The binder covers a patch of the UPF0102 protein HUU40_21825, from a candidate division KSB1 bacterium. This surface includes a helix bearing arginines and leucines, a polar loop, and a hydrophobic chain end.

Target sequence: MSQTTNKLGSWGEQRAAEHLEKLGYTIIARNFRHGHGEIDLVADDNGTLVFVEVKTQSSEAMGEAFNWVTRRKQRQIGRVALAYLTANQIENRDCRFDVIAVAHREDEVEIKHIPNAFWL

Starting design, a helical minibinder of 93 residues: SEEERYEARMALLMELLEDAVAENNVKTIRVTVHHMRRAVEGPEDMDEAVESASEVIAKLDKESREELIKYLEREAKKSEFFRKLLKLVKKNS

Structure prediction before any mutation:
Amino acid sequence: MSQTTNKLGSWGEQRAAEHLEKLGYTIIARNFRHGHGEIDLVADDNGTLVFVEVKTQSSEAMGEAFNWVTRRKQRQIGRVALAYLTANQIENRDCRFDVIAVAHREDEVEIKHIPNAFWL
Amino acid sequence: SEEERYEARMALLMELLEDAVAENNVKTIRVTVHHMRRAVEGPEDMDEAVESASEVIAKLDKESREELIKYLEREAKKSEFFRKLLKLVKKNS
Repeated sequence: MSQTTNKLGSWGEQRAAEHLEKLGYTIIARNFRHGHGEIDLVADDNGTLVFVEVKTQSSEAMGEAFNWVTRRKQRQIGRVALAYLTANQIENRDCRFDVIAVAHREDEVEIKHIPNAFWL
Repeated sequence: SEEERYEARMALLMELLEDAVAENNVKTIRVTVHHMRRAVEGPEDMDEAVESASEVIAKLDKESREELIKYLEREAKKSEFFRKLLKLVKKNS
């Protein structure tokens, strides 16, 4: 990925992490990888384990649907989440998947958080 | 709807179980069936989920299945879901 894309993506992930912390979540892990998949953030929301995909977008795109669009995509992300759970010996917790879109427009940050895209 | 959410959740879990069984990954199977147990809320859904899971687990190799059975024996003391699953897994062995 280009240098600009990497910096924007890292910036977006930090803004998303700050947003979640303001909501009372605890950030547990960042950039967890398994095979060809990755989960950007893992957080704890009062006992529920939240797997988060962060998308850095233009402000115009912020209105577009956050589609966890296909069963195939859910399966792909689900495999990474199960790998995380297995690696950390977490067998008995509720899990869900959230999407956070972050846009940077001049001096402002716009965040759109879609909780509960799906559950495990 | 709540029923649609359950059906989608269980369909995903069944696909993940198939993947874990194909890899003979007992640790991932354990996590997956725990999430299936947590998703089930009624006796008809429980019976259906247990039967479907047992059919997939039947494809597990012998050594992994024996390891899984030991785990299920411990969990069956705490859960009707695991008691029923254990019974079917042993029957299919």

All structures and outcomes here are computational estimates, with no measurement behind them. Each variant carries swaps in the binder and is compared with the template, the best design so far.

What happens when Glu15 goes to Trp and Tyr71 to Lys?

Prediction: The modelled interface holds about level, so the template stays. In binder helix 1, Trp15 gives up a salt bridge to target Arg71 and lies against target Arg75 and Arg79, perhaps an even trade. Lys71 loses the tyrosine's faint contact with target Glu91.

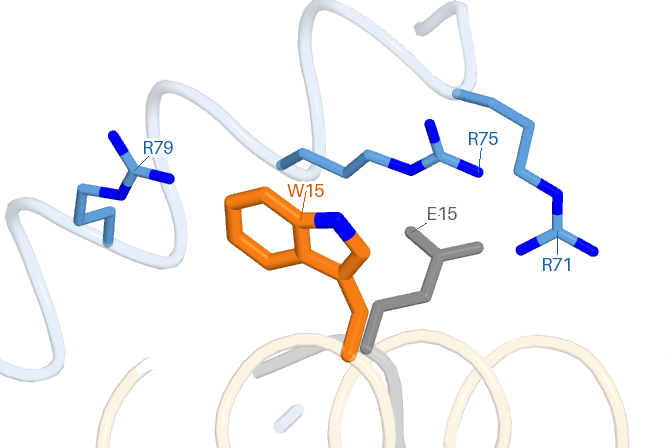
Glu15 to Trp, with the old side chain gray, the new one orange, and target Arg71, Arg75 and Arg79 blue. Here and below, any dashes link polar atoms that lie close in one sampled model; some don't hold up in repeat predictions, and the text doesn't count them.

How does Leu16 to Arg fare?

Prediction: The modelled interface deteriorates sharply, with no reliable placement of the binder. Leu16 sits against target Gly78, Arg79 and Leu82, where a long, positive side chain probably meets crowding and repulsion.

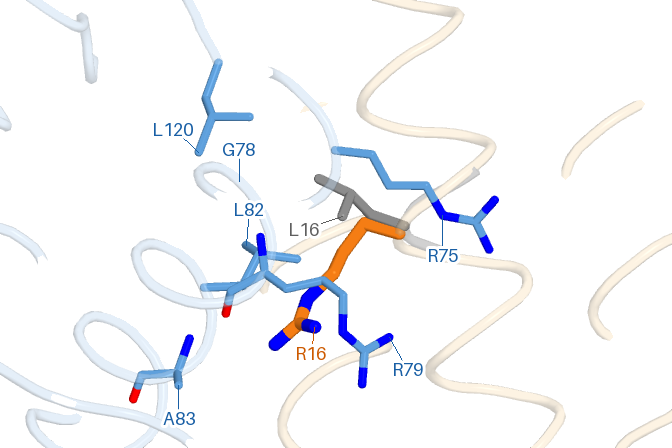
Leu16 to Arg, overlaid on the template's pose near target Gly78, Arg79 and Leu82.

What follows from Arg37 to Gln with Tyr71 to Ala?

Prediction: Little changes, and neither swap is kept. Binder positions 37 and 38 both lose hydrogen bonds to target Asn92, which suggests that these bonds contribute little.

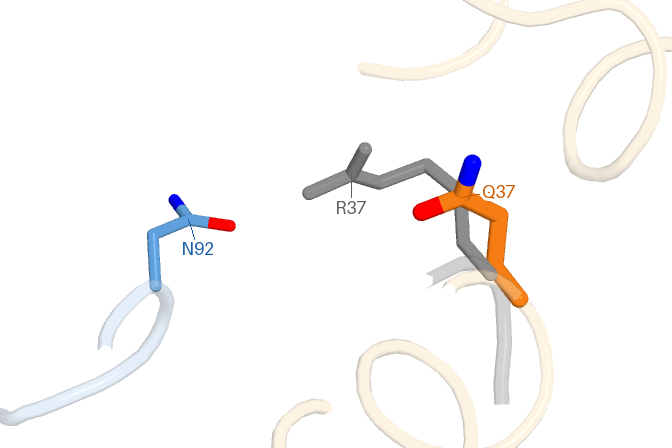
Arg37 to Gln beside target Asn92.

What does Arg38 to Gly do?

Prediction: The modelled interface deteriorates, and the pose becomes uncertain. From binder helix 2, Arg38 contacts target Asn92 and Arg93 and forms a salt bridge with Asp94. Glycine removes that reach and may also loosen the helix.

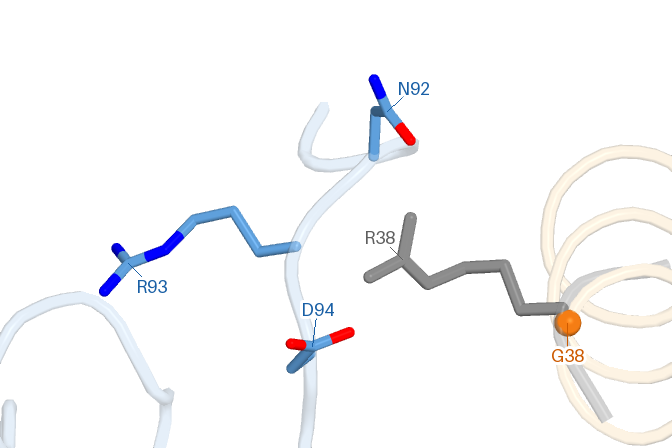
Arg38 to Gly beside target Asn92, Arg93 and Asp94.

What about Glu15 to Phe with Thr28 to Ala?

Prediction: The modelled interface improves, and this variant becomes the template. Phe15 loses the salt bridge to target Arg71 but rests on target Arg75 and Arg79, whose flat ends and hydrocarbon stems can suit a ring. Ala28 still touches target Leu82, without threonine's hydrogen bond to target Thr86. Neither swap can be credited alone.

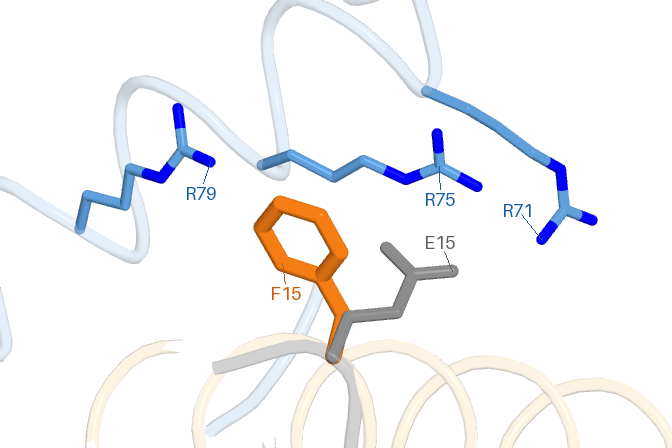
Glu15 to Phe among target Arg71, Arg75 and Arg79.

How does the template respond to Thr32 to Arg?

Prediction: A large deterioration follows, leaving no dependable pose. Thr32, in binder helix 2, only grazes target Leu82. Arginine may be too long here, and it brings positive charge toward an already positive helix.

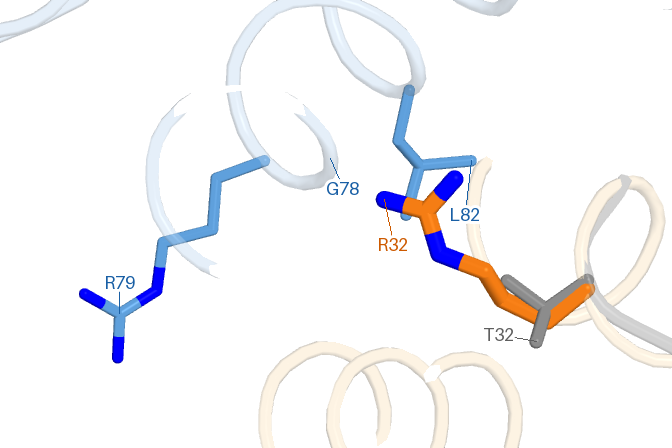
Thr32 to Arg, overlaid on the template's pose near target Gly78, Arg79 and Leu82.

What comes of Leu13 to Ala with Phe15 to Asp?

Prediction: The modelled interface deteriorates. Ala13 hardly reaches target Leu120, which the leucine covered. Asp15 gains a salt bridge to target Arg75 but leaves Arg79. Lost packing plausibly outweighs the new charge pairing.

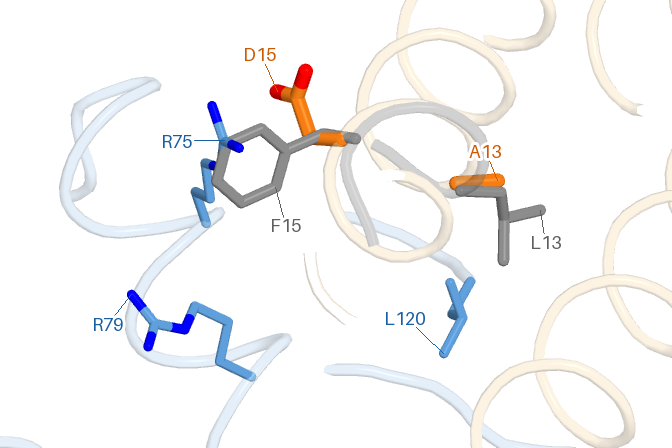
Leu13 to Ala and Phe15 to Asp, with target Arg75, Arg79 and Leu120.

What is the effect of Leu16 to Ile?

Prediction: The modelled interface deteriorates greatly, and the binder cannot be placed reliably. Leu16 lies over target Gly78 and Arg79. Isoleucine is similarly hydrophobic but branches nearer the backbone, so shape appears to matter.

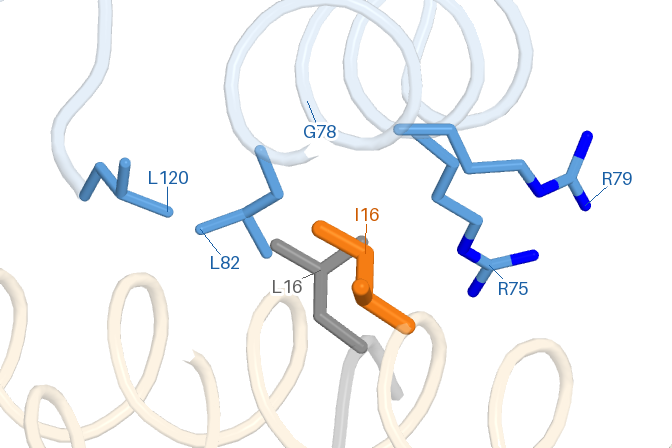
Leu16 to Ile near target Gly78, Arg79 and Leu82.

How do Arg9 to Thr and Lys27 to His fare together?

Prediction: The deterioration is severe, and no trustworthy pose emerges. In the template, Arg9 lies against target Trp119 and Leu120 and hydrogen-bonds to the latter's backbone, while Lys27 touches target Thr86. The shorter replacements may fail to reach these partners.

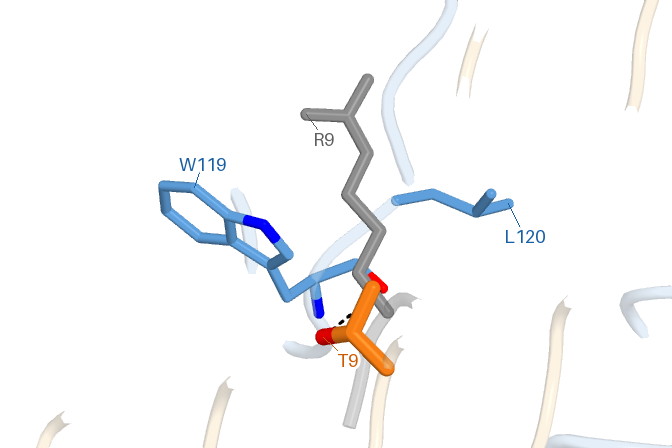
Arg9 to Thr beside target Trp119 and Leu120.

What if Leu13 goes to Trp and Thr32 to Phe?

Prediction: The modelled interface deteriorates markedly. Trp13 still meets target Leu120, and Phe32 only brushes target Leu82. However, binder Arg9 loses its bond to the target backbone and binder Leu12 leaves target Phe118, suggesting that the added bulk disturbs neighbouring contacts.

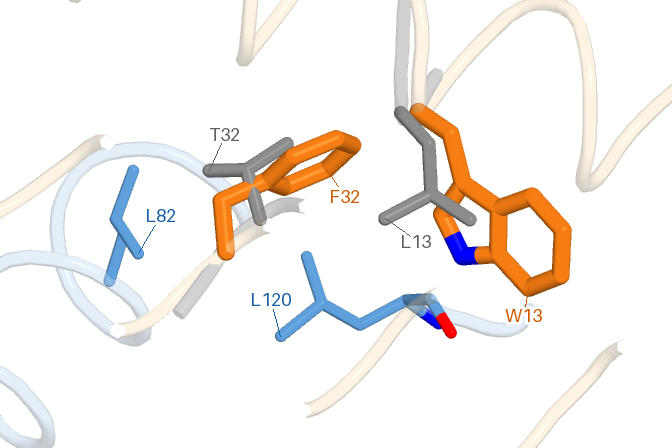
Leu13 to Trp and Thr32 to Phe, with target Leu82 and Leu120.

Where do Arg9 to Trp and Leu16 to Gln lead?

Prediction: The modelled interface deteriorates steeply as the binder shifts. Trp9 reaches target Leu82 and Phe97 but lacks arginine's hydrogen bond, and polar Gln16 moves from target Gly78 and Arg79 to Leu82. The new contacts apparently cannot replace the old fit.

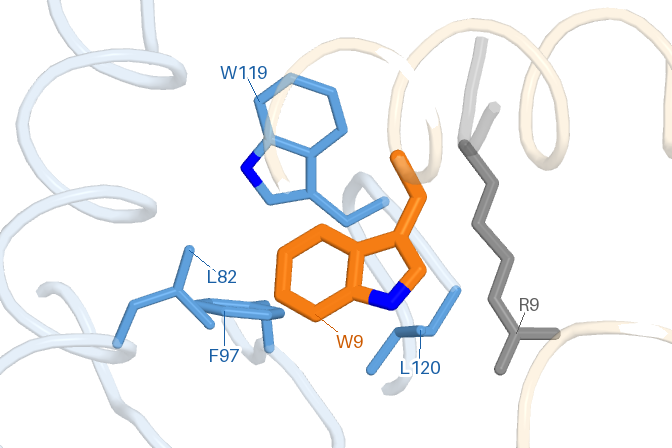
Arg9 to Trp among target Leu82, Phe97, Trp119 and Leu120.

What results from Phe15 to Gln with Arg30 to Asn?

Prediction: There is a large deterioration in the modelled interface. Gln15 keeps contact with target Arg75 but not Arg79, and the short, neutral Asn30 loses arginine's salt bridge to target Glu91. Either loss, or both, could be responsible.

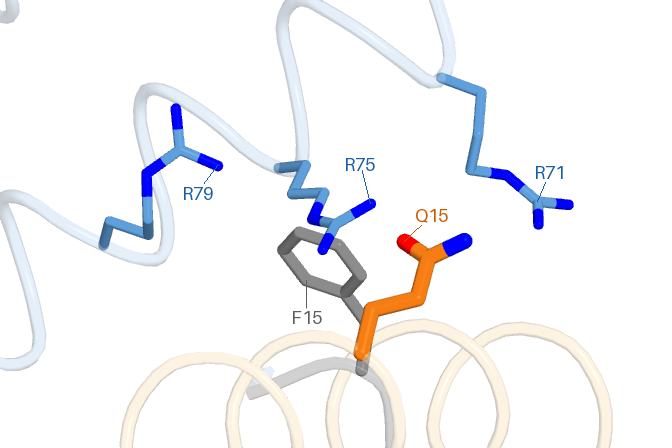
Phe15 to Gln near target Arg71, Arg75 and Arg79.

How does Arg9 to Trp behave alongside Leu12 to Phe?

Prediction: The modelled interface deteriorates heavily. Trp9 merely skims target Phe97 and Trp119, without the backbone hydrogen bond. Phe12 exchanges target Arg75 and Phe118 for Gly78 and Phe97, and binder Leu13 leaves target Leu120. The two rings probably keep helix 1 from seating as before.

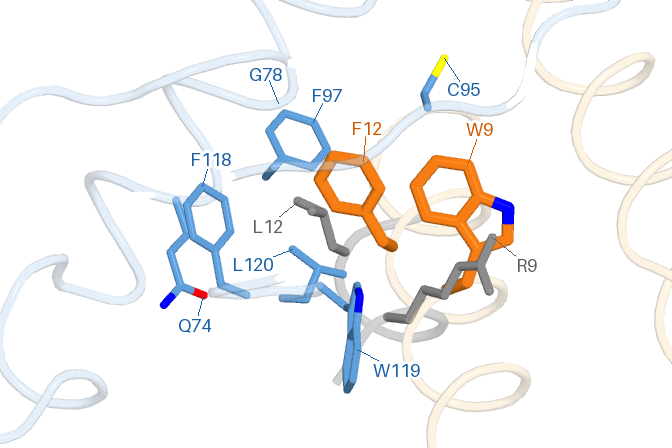
Arg9 to Trp and Leu12 to Phe, with target Gly78, Phe97, Phe118, Trp119 and Leu120.

What happens with Phe15 to Asp and Val31 to Ile?

Prediction: The result is essentially a tie, and the template stands. Asp15 forms salt bridges with target Arg71 and Arg75. Ile31 keeps valine's contacts with target Leu82, Leu85 and Glu91 and adds Thr86. These gains may offset the missing ring.

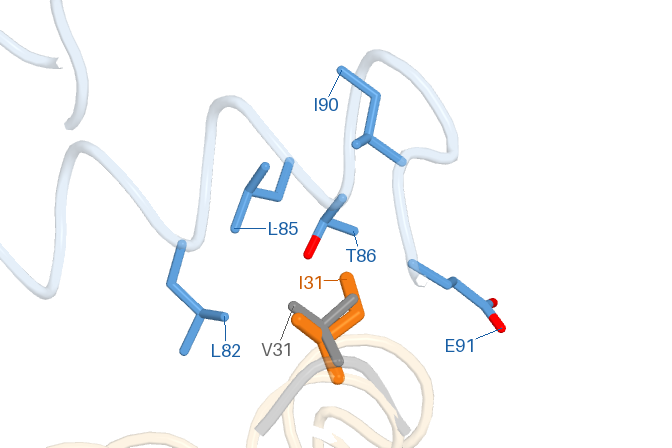
Val31 to Ile among target Leu82, Leu85, Thr86 and Glu91.

What do Leu13 to Lys and Asp19 to Gly bring?

Prediction: The modelled interface deteriorates sharply. Lys13 touches target Trp119 instead of Leu120, and Gly19 loses the salt bridge to target Arg79. Hydrophobic packing and charge pairing suffer together, so their shares cannot be separated.

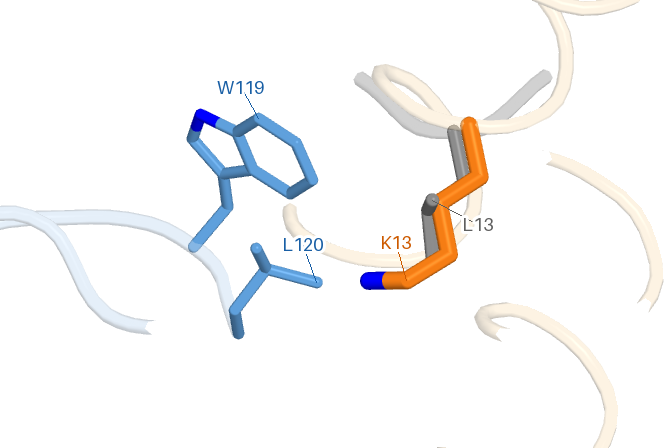
Leu13 to Lys beside target Trp119 and Leu120.

What about Glu41 to Arg with Glu55 to Lys?

Prediction: The modelled interface improves, and both swaps join the template. Position 41, in a binder loop, and position 55, in helix 3, make no lasting contact with the target before or after. The contacts do not explain this gain.

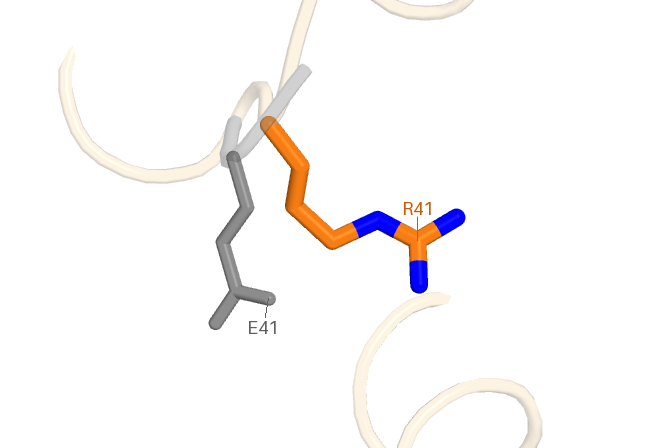
Glu41 to Arg, with no target residue near enough to draw.

How does Thr32 to Val fare?

Prediction: With this swap the modelled interface improves, so it is kept. Replacing a hydroxyl with a methyl turns a glancing contact with target Leu82 into packing, although binder Lys27 leaves target Thr86. Valine probably suits the site by being nonpolar without the bulk of arginine or phenylalanine.

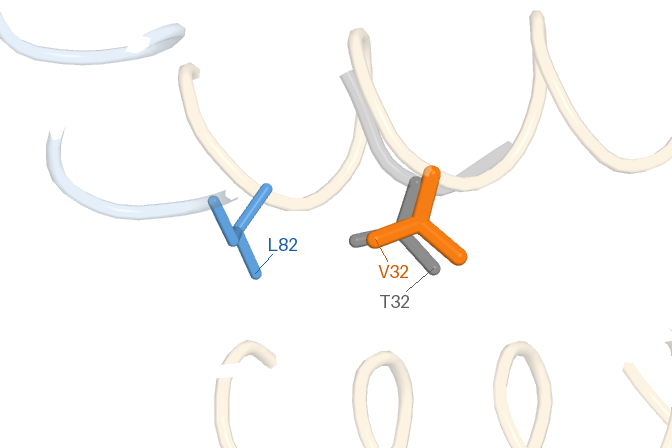
Thr32 to Val beside target Leu82.

The best design overall carries Glu15 to Phe, Thr28 to Ala, Thr32 to Val, Glu41 to Arg and Glu55 to Lys. Its interface is confidently predicted and greatly improved over the start.

Final sequence: SEEERYEARMALLMFLLEDAVAENNVKAIRVVVHHMRRAVRGPEDMDEAVESASKVIAKLDKESREELIKYLEREAKKSEFFRKLLKLVKKNS

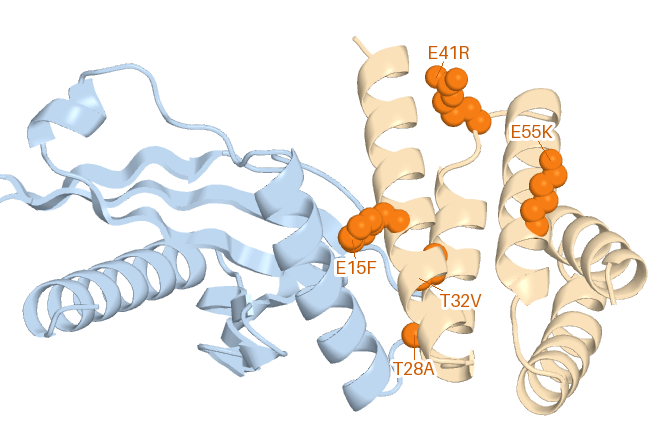
The final complex, with the target pale blue, the binder pale orange, and side chains that differ from the start as orange spheres.

The predictions favor a binder that holds this target with two helices. On helix 1, they favor Arg9 bonding to the backbone of target Leu120, leucines at 12 and 13 against the hydrophobic chain end, and, most clearly, Leu16 over target Gly78. Binder Phe15 and Asp19 meet the target's arginines, though aspartate at 15 is tolerated alongside Ile31.

On helix 2, they favor compact nonpolar side chains at 28, 31 and 32 around target Leu82, with arginines at 30 and 38 pairing with target Glu91 and Asp94. Binder Arg37 and Tyr71 appear replaceable, while Arg41 and Lys55 help as a pair without steady target contact.

Single swaps argue against arginine at 16 or 32, isoleucine at 16, and glycine at 38. Paired swaps argue, less conclusively, against large rings at 9, 12, 13 and 32, and against removing the salt bridges at 19 and 30.